# Reading an antibody interface on molybdopterin converting factor subunit 1, one substitution at a time

The surface at stake is a compact patch of helix and loop. It is rich in arginine, dotted with polar side chains that can hydrogen bond, and interrupted by a few exposed greasy residues. It belongs to molybdopterin converting factor subunit 1, a small protein that helps build the molybdenum cofactor. The binder is an antibody Fv, whose heavy chain (H:) covers one side of the patch and whose light chain (L:) covers the other.

Target sequence: MKVRILYFARLRETLSIDEETIELPERTTVETLLGILKNRHQALRRLRFLVAVNAEYASPNRGLREGDVIALFPPVSGG

Starting Fv, heavy then light chain: VH: EVQLQQSGTVLARPGASVKMSCEASGYTSTNVDIHWVKQRPGQGLEWIGAIHIPVGATSYIQKFKGKAKLTAVTSTTSVYMELSSLTNEDSAVYYCTLNDADDDEEYWGQGTLVTVSA VL: EIVLTQSPVTLSVTPGDSVSLSCRASRDILDVLHWFQQTSHESPRLLIKYASELESGIPSRFSGSGSGTDFTLSINSVETEDFGMYFCQQVLTQPYTFGGGTKLEIK

The two are predicted to dock like this:
């Protein structure tokens, strides 16, 4: 299955990547995807960020589906 | 203790292919990468690429796309790198490394020497 | 691809000297840079993580500093086992890249 990763704000600027597409086995979880991303971009181990799947918070155990959109964005603590 | 065991020395002819192995043991994380690094005699280190375990997702530096192929066997902790269309510039030591996404620990194998000669 | 330039290429010193090795990145990589040592015919070993974090088991005479594009590995009072090659590596994002290395040799 294919999923689409979007990087926002400081994450996008730091990585110089707006988005990427990743092909994953069926039923790959959000937690596993984050591990893959932190292995592709070790900068993500040093930055704080929030994760949304299709514009909603998702549990680490949530299974991903074909065409899911995963957004990574920094926490906003006042501007 | 974490150990990476690499396959033995390879002697090959130009134009052939070689497949070498990296067998990891003693680690407990379920979210690791195996990376491959080339070092020609008397020269620096070159990152080739990585494969994620258990998913098998790969990444390569452009120079090695089409040259190197990383695969993993999901029933074991073995990772393979195949180098194709060998030339004498492929003569080098090839290291595998294990990197854990969750604790930033890194382990190195002992290296596999590949010698390509006519 | 992010290019790392190490200098000097070779540094000749006497045991007891203190030295600094430079690594410069072609773009801002925050602190996401590691330093490795390779002595003799052995595999490289990790010395410093994230520019300044000393790896467990590494002697305290090794230290790292810098962020952004300019990074330094320092060895306070070089010992005979320290002679060998030193490499920096950026791990900001794949593809990862290494610097060309600095050879630390006995004068």
């Amino acid at each position: 299955m294919k999923v689409r990763i979007l990087y926002f704000a400081r994450l996008r600027e730091t990585l110089s990547i707006d988005e990427e597409t990743i092909e994953l086995p069926e039923r790959t979880t959000v937690e596993t995807l984050l591990g893959i991303l932190k292995n592709r971009h070790q900068a993500l181990r040093r930055l704080r960020f929030l994760v949304a799947v299709n514009a909603e918070y998702a549990s680490p155990n949530r299974g991903l589906r074909e065409g899911d959109v995963i957004a990574l964005f920094p926490p906003v603590s006042g501007g | 203790e974490v150990q990476l065991q690499q396959s033995g020395t390879v002697l090959a002819r130009p134009g052939a292919s070689v497949k070498m192995s990296c067998e990891a043991s003693g680690y407990t994380s379920t979210n690791v990468d195996i990376h491959w690094v080339k070092q020609r005699p008397g020269q620096g280190l070159e990152w080739i690429g990585a494969i994620h375990i258990p998913v098998g997702a790969t990444s390569y530096i452009q120079k090695f796309k089409g040259k190197a192929k990383l695969t993993a066997v999901t029933s074991t902790t073995s990772v393979y790198m195949e180098l194709s269309s060998l030339t004498n510039e492929d003569s080098a030591v090839y290291y595998c490394t294990l990197n854990d996404a969750d604790d930033d620990e890194e382990y190195w194998g002992q290296g596999t020497l590949v010698t390509v000669s006519a | 691809e992010i290019v790392l330039t190490q200098s000097p290429v070779t540094l000749s010193v006497t045991p007891g000297d203190s030295v600094s090795l430079s690594c410069r990145a072609s773009r801002d990589i925050l602190d996401v840079l590691h330093w490795f040592q390779q002595t003799s015919h052995e595999s490289p070993r990790l010395l410093i993580k994230y520019a300044s974090e000393l790896e467990s088991g590494i002697p305290s005479r090794f230290s790292g500093s810098g962020s952004g594009t300019d990074f330094t590995l320092s060895i306070n009072s070089v010992e005979t086992e320290d002679f060998g090659m030193y490499f920096c590596q950026q791990v900001l994002t794949q593809p990862y890249t290494f610097g060309g290395g600095t050879k630390l040799e006995i004068k």

Residues are numbered sequentially along each chain, not by an antibody scheme. Everything here, structures and binding outcomes alike, is calculated; none of it has been measured.

In the starting model, H:Asp104 forms a salt bridge with target Arg45, while H:His52 and H:Val55 pack on target Ile36. On the other side, L:Asp31 and L:Glu53 form salt bridges with target Arg46, and the third light-chain loop runs along target residues 39 to 43. Each mutant below is compared with the parent, meaning the best design so far.

## H:Asn31Lys + H:Ala57Val

Problem: H:Asn31 packs on target Gly35, close to the acidic target Glu31. H:Ala57 makes only marginal contact with target Arg40. What happens when the first becomes a long, positive side chain and the second a larger greasy one?

Solution: The double mutant is predicted to bind more tightly, and it becomes the parent. H:Lys31 now forms a salt bridge with target Glu31, and its backbone hydrogen bonds to target Asn39. H:Val57 packs on target Ile22 and Ile36. Opposite charges probably help at position 31, but the two substitutions arrive together, so their shares are unknown.

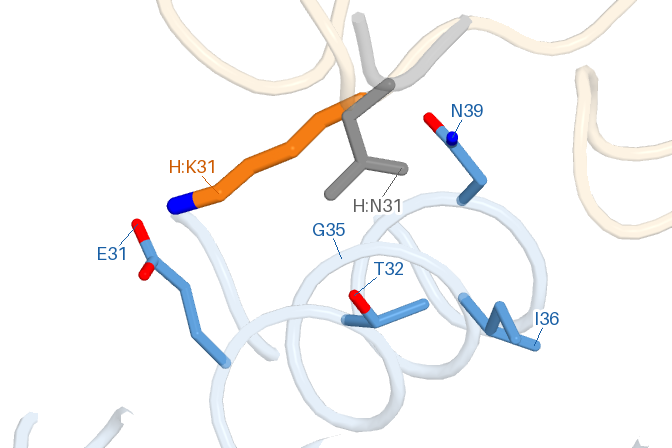
Close-up of H:Asn31Lys with target Glu31, Thr32, Gly35, Ile36 and Asn39; the old side chain is gray, the new one orange and the target's residues blue. These views use one predicted model apiece and draw its polar contacts as dashes; the discussion ignores those that don't recur across predictions.

## L:Gln94Leu

Problem: The side chain of L:Gln94 hydrogen bonds to the backbone of target Asn39, and the residue also pairs backbone to backbone with target Arg40 and packs on it. Can leucine, similar in size but greasy, take over?

Solution: This mutant is predicted to bind much more weakly, so the parent stands. Leucine keeps the backbone pairing and the packing on Arg40 but loses the bond to Asn39. The likely reason is that a greasy side chain cannot replace that hydrogen bond.

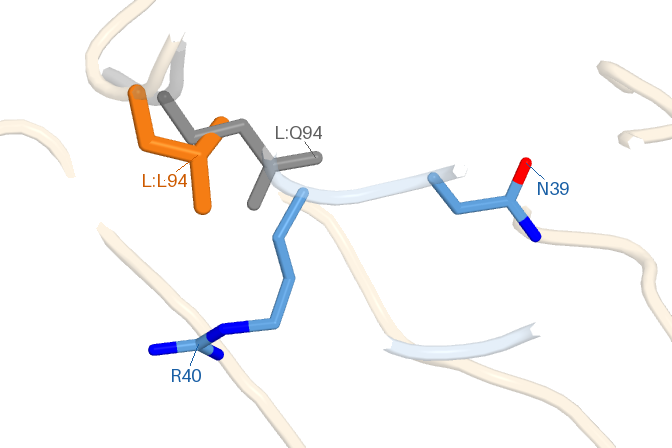
Close-up of L:Gln94Leu with target Asn39 and Arg40.

## H:Val57Leu + H:Ala101Arg + L:Leu30Phe

Problem: H:Val57 packs on target Ile22 and Ile36, H:Ala101 lies at the edge of contact near target Arg45, and L:Leu30 packs on target Thr14. Does more bulk at all three positions, with a positive charge at one, improve the fit?

Solution: The triple mutant is predicted to bind more weakly and is dropped. H:Leu57 keeps Ile22 but loses Ile36, H:Arg101 packs on Gly35 and Arg45, and L:Phe30 still packs on Thr14. H:Lys31 also loses its contacts with Gly35 and Asn39. Placing one arginine against another may be part of the cost, though nothing here separates the three.

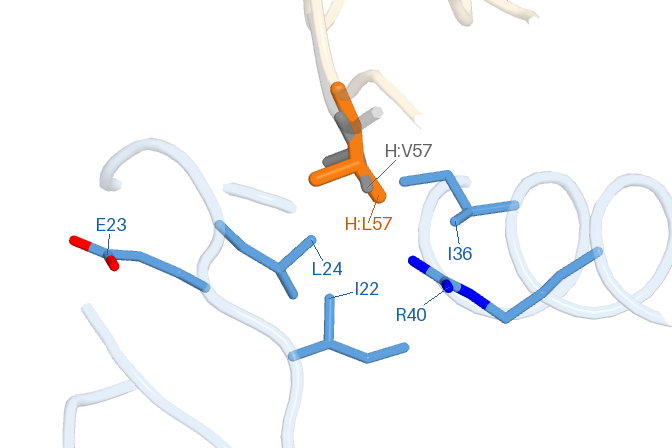
Close-up of H:Val57Leu with target Ile22, Glu23, Leu24, Ile36 and Arg40.

## H:Asp104Asn + L:Thr93Ile

Problem: H:Asp104 forms a salt bridge with target Arg45, and L:Thr93 hydrogen bonds to target His41 and packs on it. Does the interface tolerate a neutral residue at the first position and a greasy one at the second?

Solution: The prediction is much weaker binding, and the parent is unchanged. H:Asn104 still hydrogen bonds to Arg45 but without the charge, while L:Ile93 leaves His41 to pack on target Leu15. Both changes trade away polar or charged contacts, which probably matters on this surface, but the pair cannot be split.

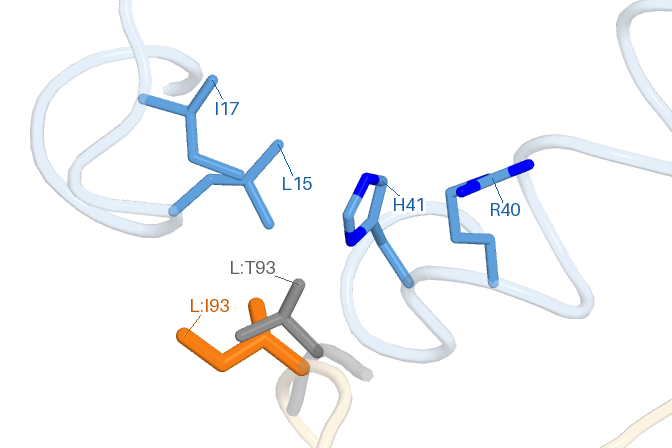
Close-up of L:Thr93Ile with target Leu15, Ile17, Arg40 and His41.

## L:Val32Phe

Problem: L:Val32 packs on target Gln42 and Ala43, with target Arg46 nearby. Is there room, and use, for an aromatic ring?

Solution: This mutant is predicted to bind more tightly than the parent and replaces it. L:Phe32 packs on Ala43 and Arg46, and L:Tyr96 picks up hydrogen bonds to the backbone of target Arg40, His41 and Gln42. There are losses too, including the salt bridge from L:Asp31 to Arg46. On balance, the broad ring seems to suit the arginine side chain better than small valine does.

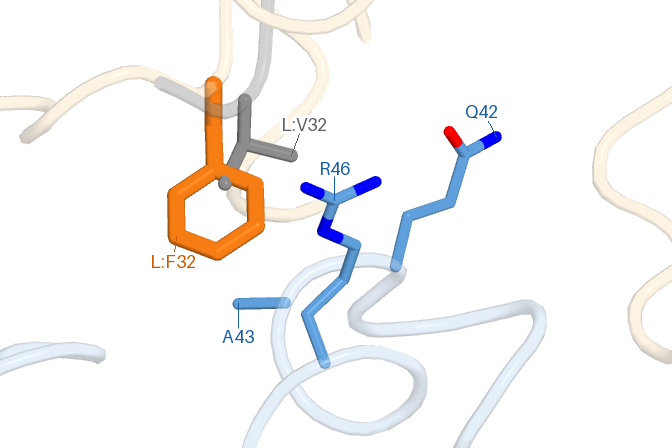
Close-up of L:Val32Phe with target Gln42, Ala43 and Arg46.

## H:Val55Leu + L:Val91Leu

Problem: H:Val55 packs on target Pro25 and Ile36, and L:Val91 packs on target Gln42. Does one extra carbon on each side chain fill the interface better?

Solution: Binding is predicted to be weaker, so neither substitution is kept. H:Leu55 holds on to Pro25 and reaches target Thr32 but gives up Ile36, while L:Leu91 packs on Gln42 as before. H:His52 also loses its hydrogen bond to Asn39. The larger side chain at position 55 may simply fit less well beside Ile36, although the pair is tested only together.

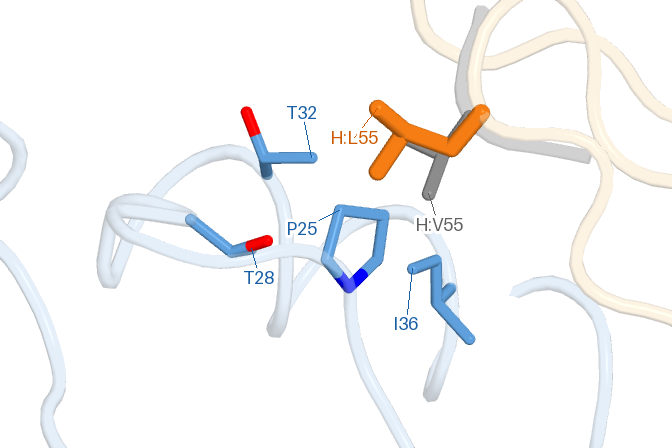
Close-up of H:Val55Leu with target Pro25, Thr28, Thr32 and Ile36.

## H:His52Phe + L:Leu30Ser

Problem: H:His52 packs on target Gly35 and Ile36 and hydrogen bonds to target Asn39. L:Leu30 only grazes target Thr14. Can the first do without its polar group, and the second without its greasy bulk?

Solution: The double mutant is predicted to bind about as well as the parent, which stays in place. H:Phe52 keeps the packing and loses the hydrogen bond; L:Ser30 has no lasting contact. Elsewhere, H:Asp104 gains a salt bridge with Arg46 while H:Asp33 loses its hydrogen bond to Asn39. The ring's packing may be what counts most at position 52.

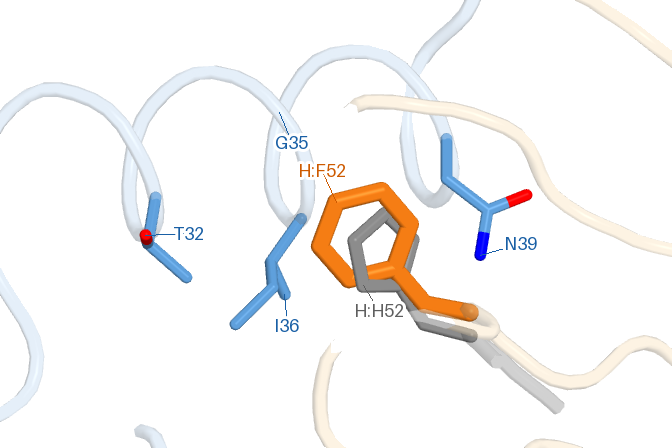
Close-up of H:His52Phe with target Thr32, Gly35, Ile36 and Asn39.

## L:Leu30Ser

Problem: Here the serine substitution stands alone. L:Leu30 sits at the rim, brushing target Thr14. Does its greasy side chain contribute anything by itself?

Solution: Predicted binding is essentially unchanged, and the parent stays. L:Ser30 makes no lasting contact, while L:Leu92 now packs on Thr14. A residue that touches so little probably has little to lose.

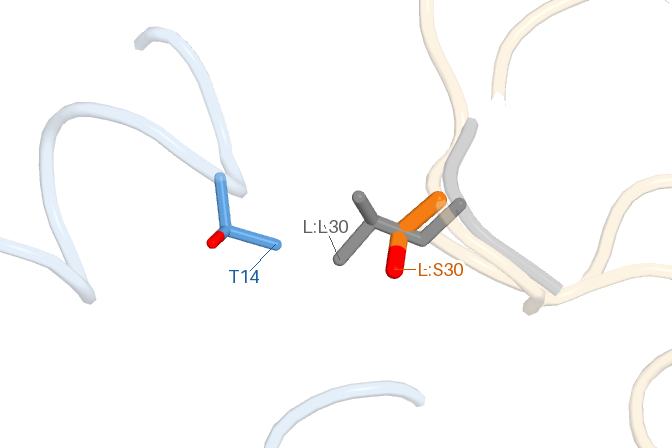
Close-up of L:Leu30Ser with target Thr14.

## H:Asp100Asn

Problem: H:Asp100 lies just within reach of target Arg45 without making a firm contact. Does its negative charge matter at that distance?

Solution: The mutant is predicted to bind about equally well, so the parent is kept. H:Asn100 is as marginal as the aspartate was. H:Asp33 gains a salt bridge with Arg45, and H:His52 loses its hydrogen bond to Asn39. The charge at position 100 is probably too loosely engaged to count for much.

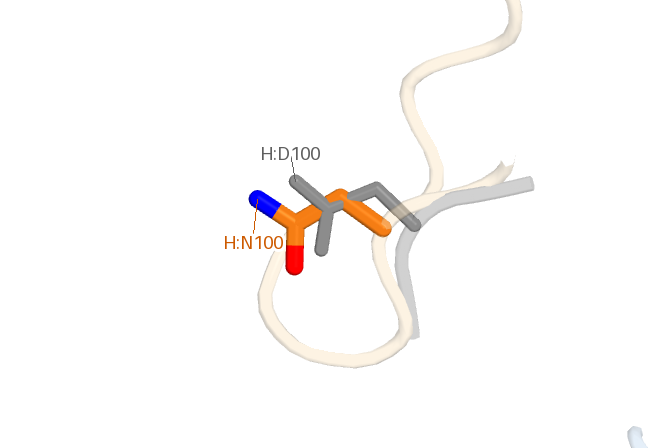
Close-up of H:Asp100Asn, where no target residue is close enough to be drawn.

## L:Tyr96Pro

Problem: The side chain of L:Tyr96 hydrogen bonds to the backbone of target Asn39, Arg40, His41 and Gln42, and the ring packs on Gln42. What is left if proline takes its place?

Solution: The proline mutant is predicted to bind more weakly, and the parent remains. L:Pro96 has no lasting contact with the target, and neighboring L:Leu92 and L:Gln94 each lose a hydrogen bond. Proline's side chain cannot hydrogen bond, which plausibly explains much of the loss.

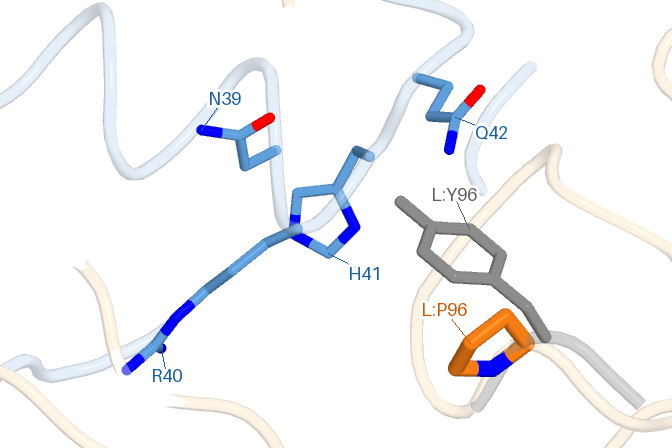
Close-up of L:Tyr96Pro with target Asn39, Arg40, His41 and Gln42.

## L:Arg27His + L:Leu92Thr + L:Thr93His

Problem: L:Arg27 hydrogen bonds to target Ser16 and to the backbone of Thr14. L:Leu92 pairs backbone to backbone with target Gln42 and Ala43, and L:Thr93 bonds to His41 and packs on it. Can this stretch be rebuilt with two histidines and a threonine?

Solution: The triple mutant is predicted to bind much more weakly and goes no further. L:His27 loses its contacts, L:Thr92 keeps only marginal ones, and L:His93 still packs on His41 while hydrogen bonding to the backbone of target Leu15. Histidine is shorter than arginine, which may explain the loss at position 27, but the damage cannot be assigned to any one substitution.

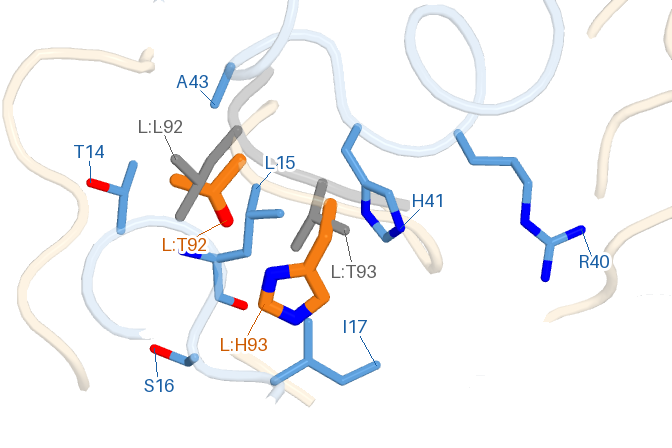
Close-up of L:Thr93His and L:Leu92Thr with target Thr14, Leu15, Ser16, Ile17, Arg40, His41 and Ala43.

## H:Asn99Asp + L:Gln94Leu

Problem: H:Asn99 hydrogen bonds to target Arg45, and L:Gln94 has the same Asn39 and Arg40 contacts described earlier. If position 99 gains a negative charge, can the interface accept leucine at position 94?

Solution: Binding is predicted to be much weaker, and the parent holds. H:Asp99 does form a salt bridge with Arg45 and a hydrogen bond to Gln42, yet these do not rescue the pair. L:Leu94 again lacks the bond to Asn39, the likely cause given how leucine fares there alone. The effect of H:Asp99 by itself stays unknown.

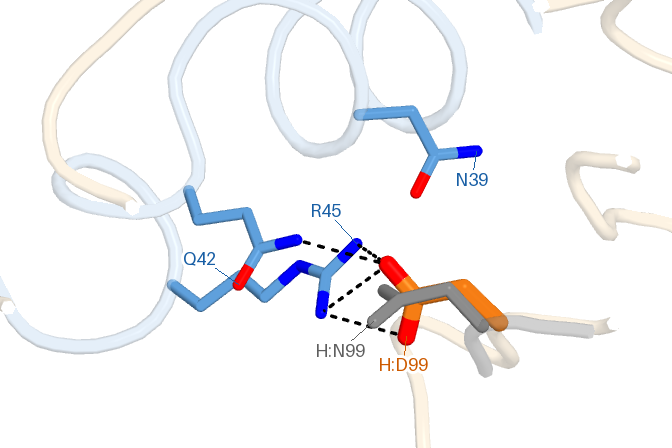
Close-up of H:Asn99Asp with target Asn39, Gln42 and Arg45.

## H:Asp33Ala + L:Tyr96Lys

Problem: H:Asp33 hydrogen bonds to target Asn39 and packs on it, while L:Tyr96 bonds to the backbone of target residues 39 to 42. How much depends on these two polar side chains?

Solution: Little changes: the double mutant is predicted to bind about as tightly as the parent, which is retained. H:Ala33 still packs on Asn39, and L:Lys96 keeps a single hydrogen bond, to Gln42. The contacts do not fully explain why so much can go at so little cost. A new hydrogen bond from L:Tyr50 to Gln42 may compensate in part.

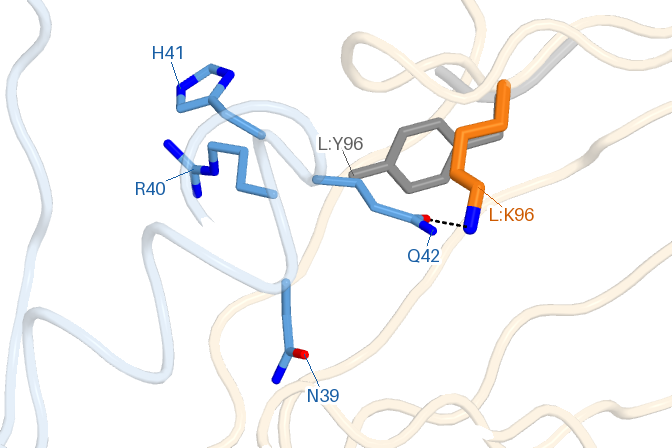
Close-up of L:Tyr96Lys with target Asn39, Arg40, His41 and Gln42.

## H:His52Tyr + L:Leu30Ser + L:Asp31Glu

Problem: H:His52 packs on target Gly35 and Ile36 and hydrogen bonds to Asn39. L:Leu30 only brushes Thr14, and L:Asp31 has no lasting contact. What do a larger polar ring, a small polar residue and a longer acid do together?

Solution: This mutant is predicted to bind more tightly and becomes the parent. H:Tyr52 packs on Gly35, Ile36 and Asn39, while L:Ser30 and L:Glu31 add no firm contact. Because L:Leu30Ser alone changes little, the gain probably comes from tyrosine's extra packing, though a role for L:Glu31 cannot be excluded.

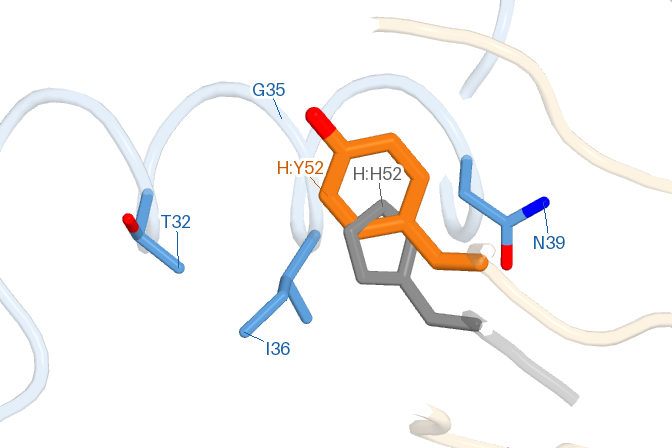
Close-up of H:His52Tyr with target Thr32, Gly35, Ile36 and Asn39.

## L:Gln94Asp

Problem: In this parent, L:Gln94 hydrogen bonds to both the backbone and the side chain of target Asn39, besides its contacts with Arg40. Can a shorter, negatively charged residue do the same work?

Solution: The mutant is predicted to bind more weakly, so the parent stays. L:Asp94 keeps the backbone pairing and the packing on Arg40 but loses both bonds to Asn39. Aspartate is probably too short to replace glutamine here, and its charge does not make up the difference.

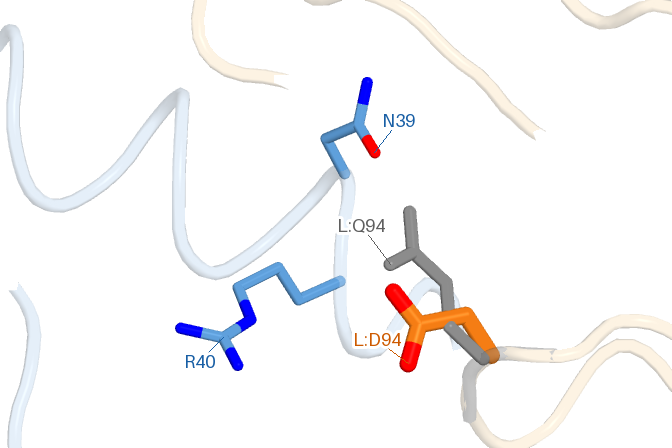
Close-up of L:Gln94Asp with target Asn39 and Arg40.

## The best design

The best design overall is the H:His52Tyr + L:Leu30Ser + L:Asp31Glu mutant, which also carries H:Asn31Lys, H:Ala57Val and L:Val32Phe. It is predicted to bind far more tightly than the starting Fv.

Best Fv, heavy then light chain: VH: EVQLQQSGTVLARPGASVKMSCEASGYTSTKVDIHWVKQRPGQGLEWIGAIYIPVGVTSYIQKFKGKAKLTAVTSTTSVYMELSSLTNEDSAVYYCTLNDADDDEEYWGQGTLVTVSA VL: EIVLTQSPVTLSVTPGDSVSLSCRASRDISEFLHWFQQTSHESPRLLIKYASELESGIPSRFSGSGSGTDFTLSINSVETEDFGMYFCQQVLTQPYTFGGGTKLEIK

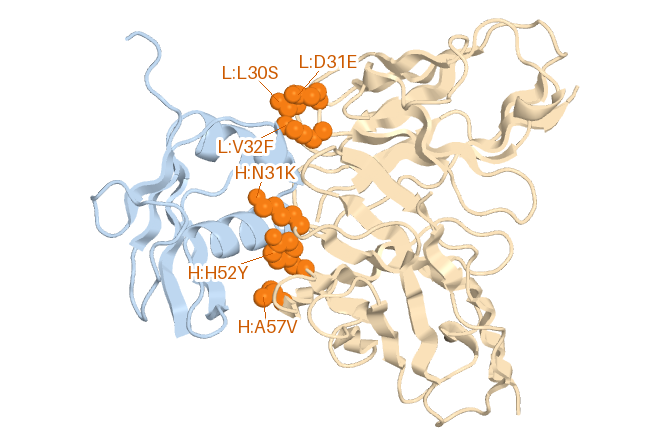
The whole final complex, with the target pale blue, the binder pale orange and the side chains that differ from the start shown as orange spheres.

## What this target wants from a binder

On the heavy chain, the predictions favor a positive side chain at position 31, facing target Glu31, and an aromatic one at position 52, against Gly35 and Ile36. Tyrosine looks best there, though it is tested only in company. Valine suits positions 55 and 57, since leucine at either appears only in weaker combinations. An acid at position 104 answers the target's arginines, and losing its charge coincides with a large predicted loss. Positions 33 and 100 look more forgiving.

On the light chain, the clearest lessons are phenylalanine at position 32, beside Ala43 and Arg46, and glutamine at position 94, bonded to Asn39. Neither leucine nor aspartate replaces that glutamine. Tyrosine serves well at position 96, where proline does not, although lysine is tolerated in one pair. Arg27, Leu92 and Thr93 are best left alone, with the caution that they are tested only in combinations. Position 30 accepts serine freely.

What the predictions advise against is greasy side chains where the target offers hydrogen bonds, and neutral ones where its arginines meet an acid. Extra positive charge near Arg45 is also suspect, on thinner evidence.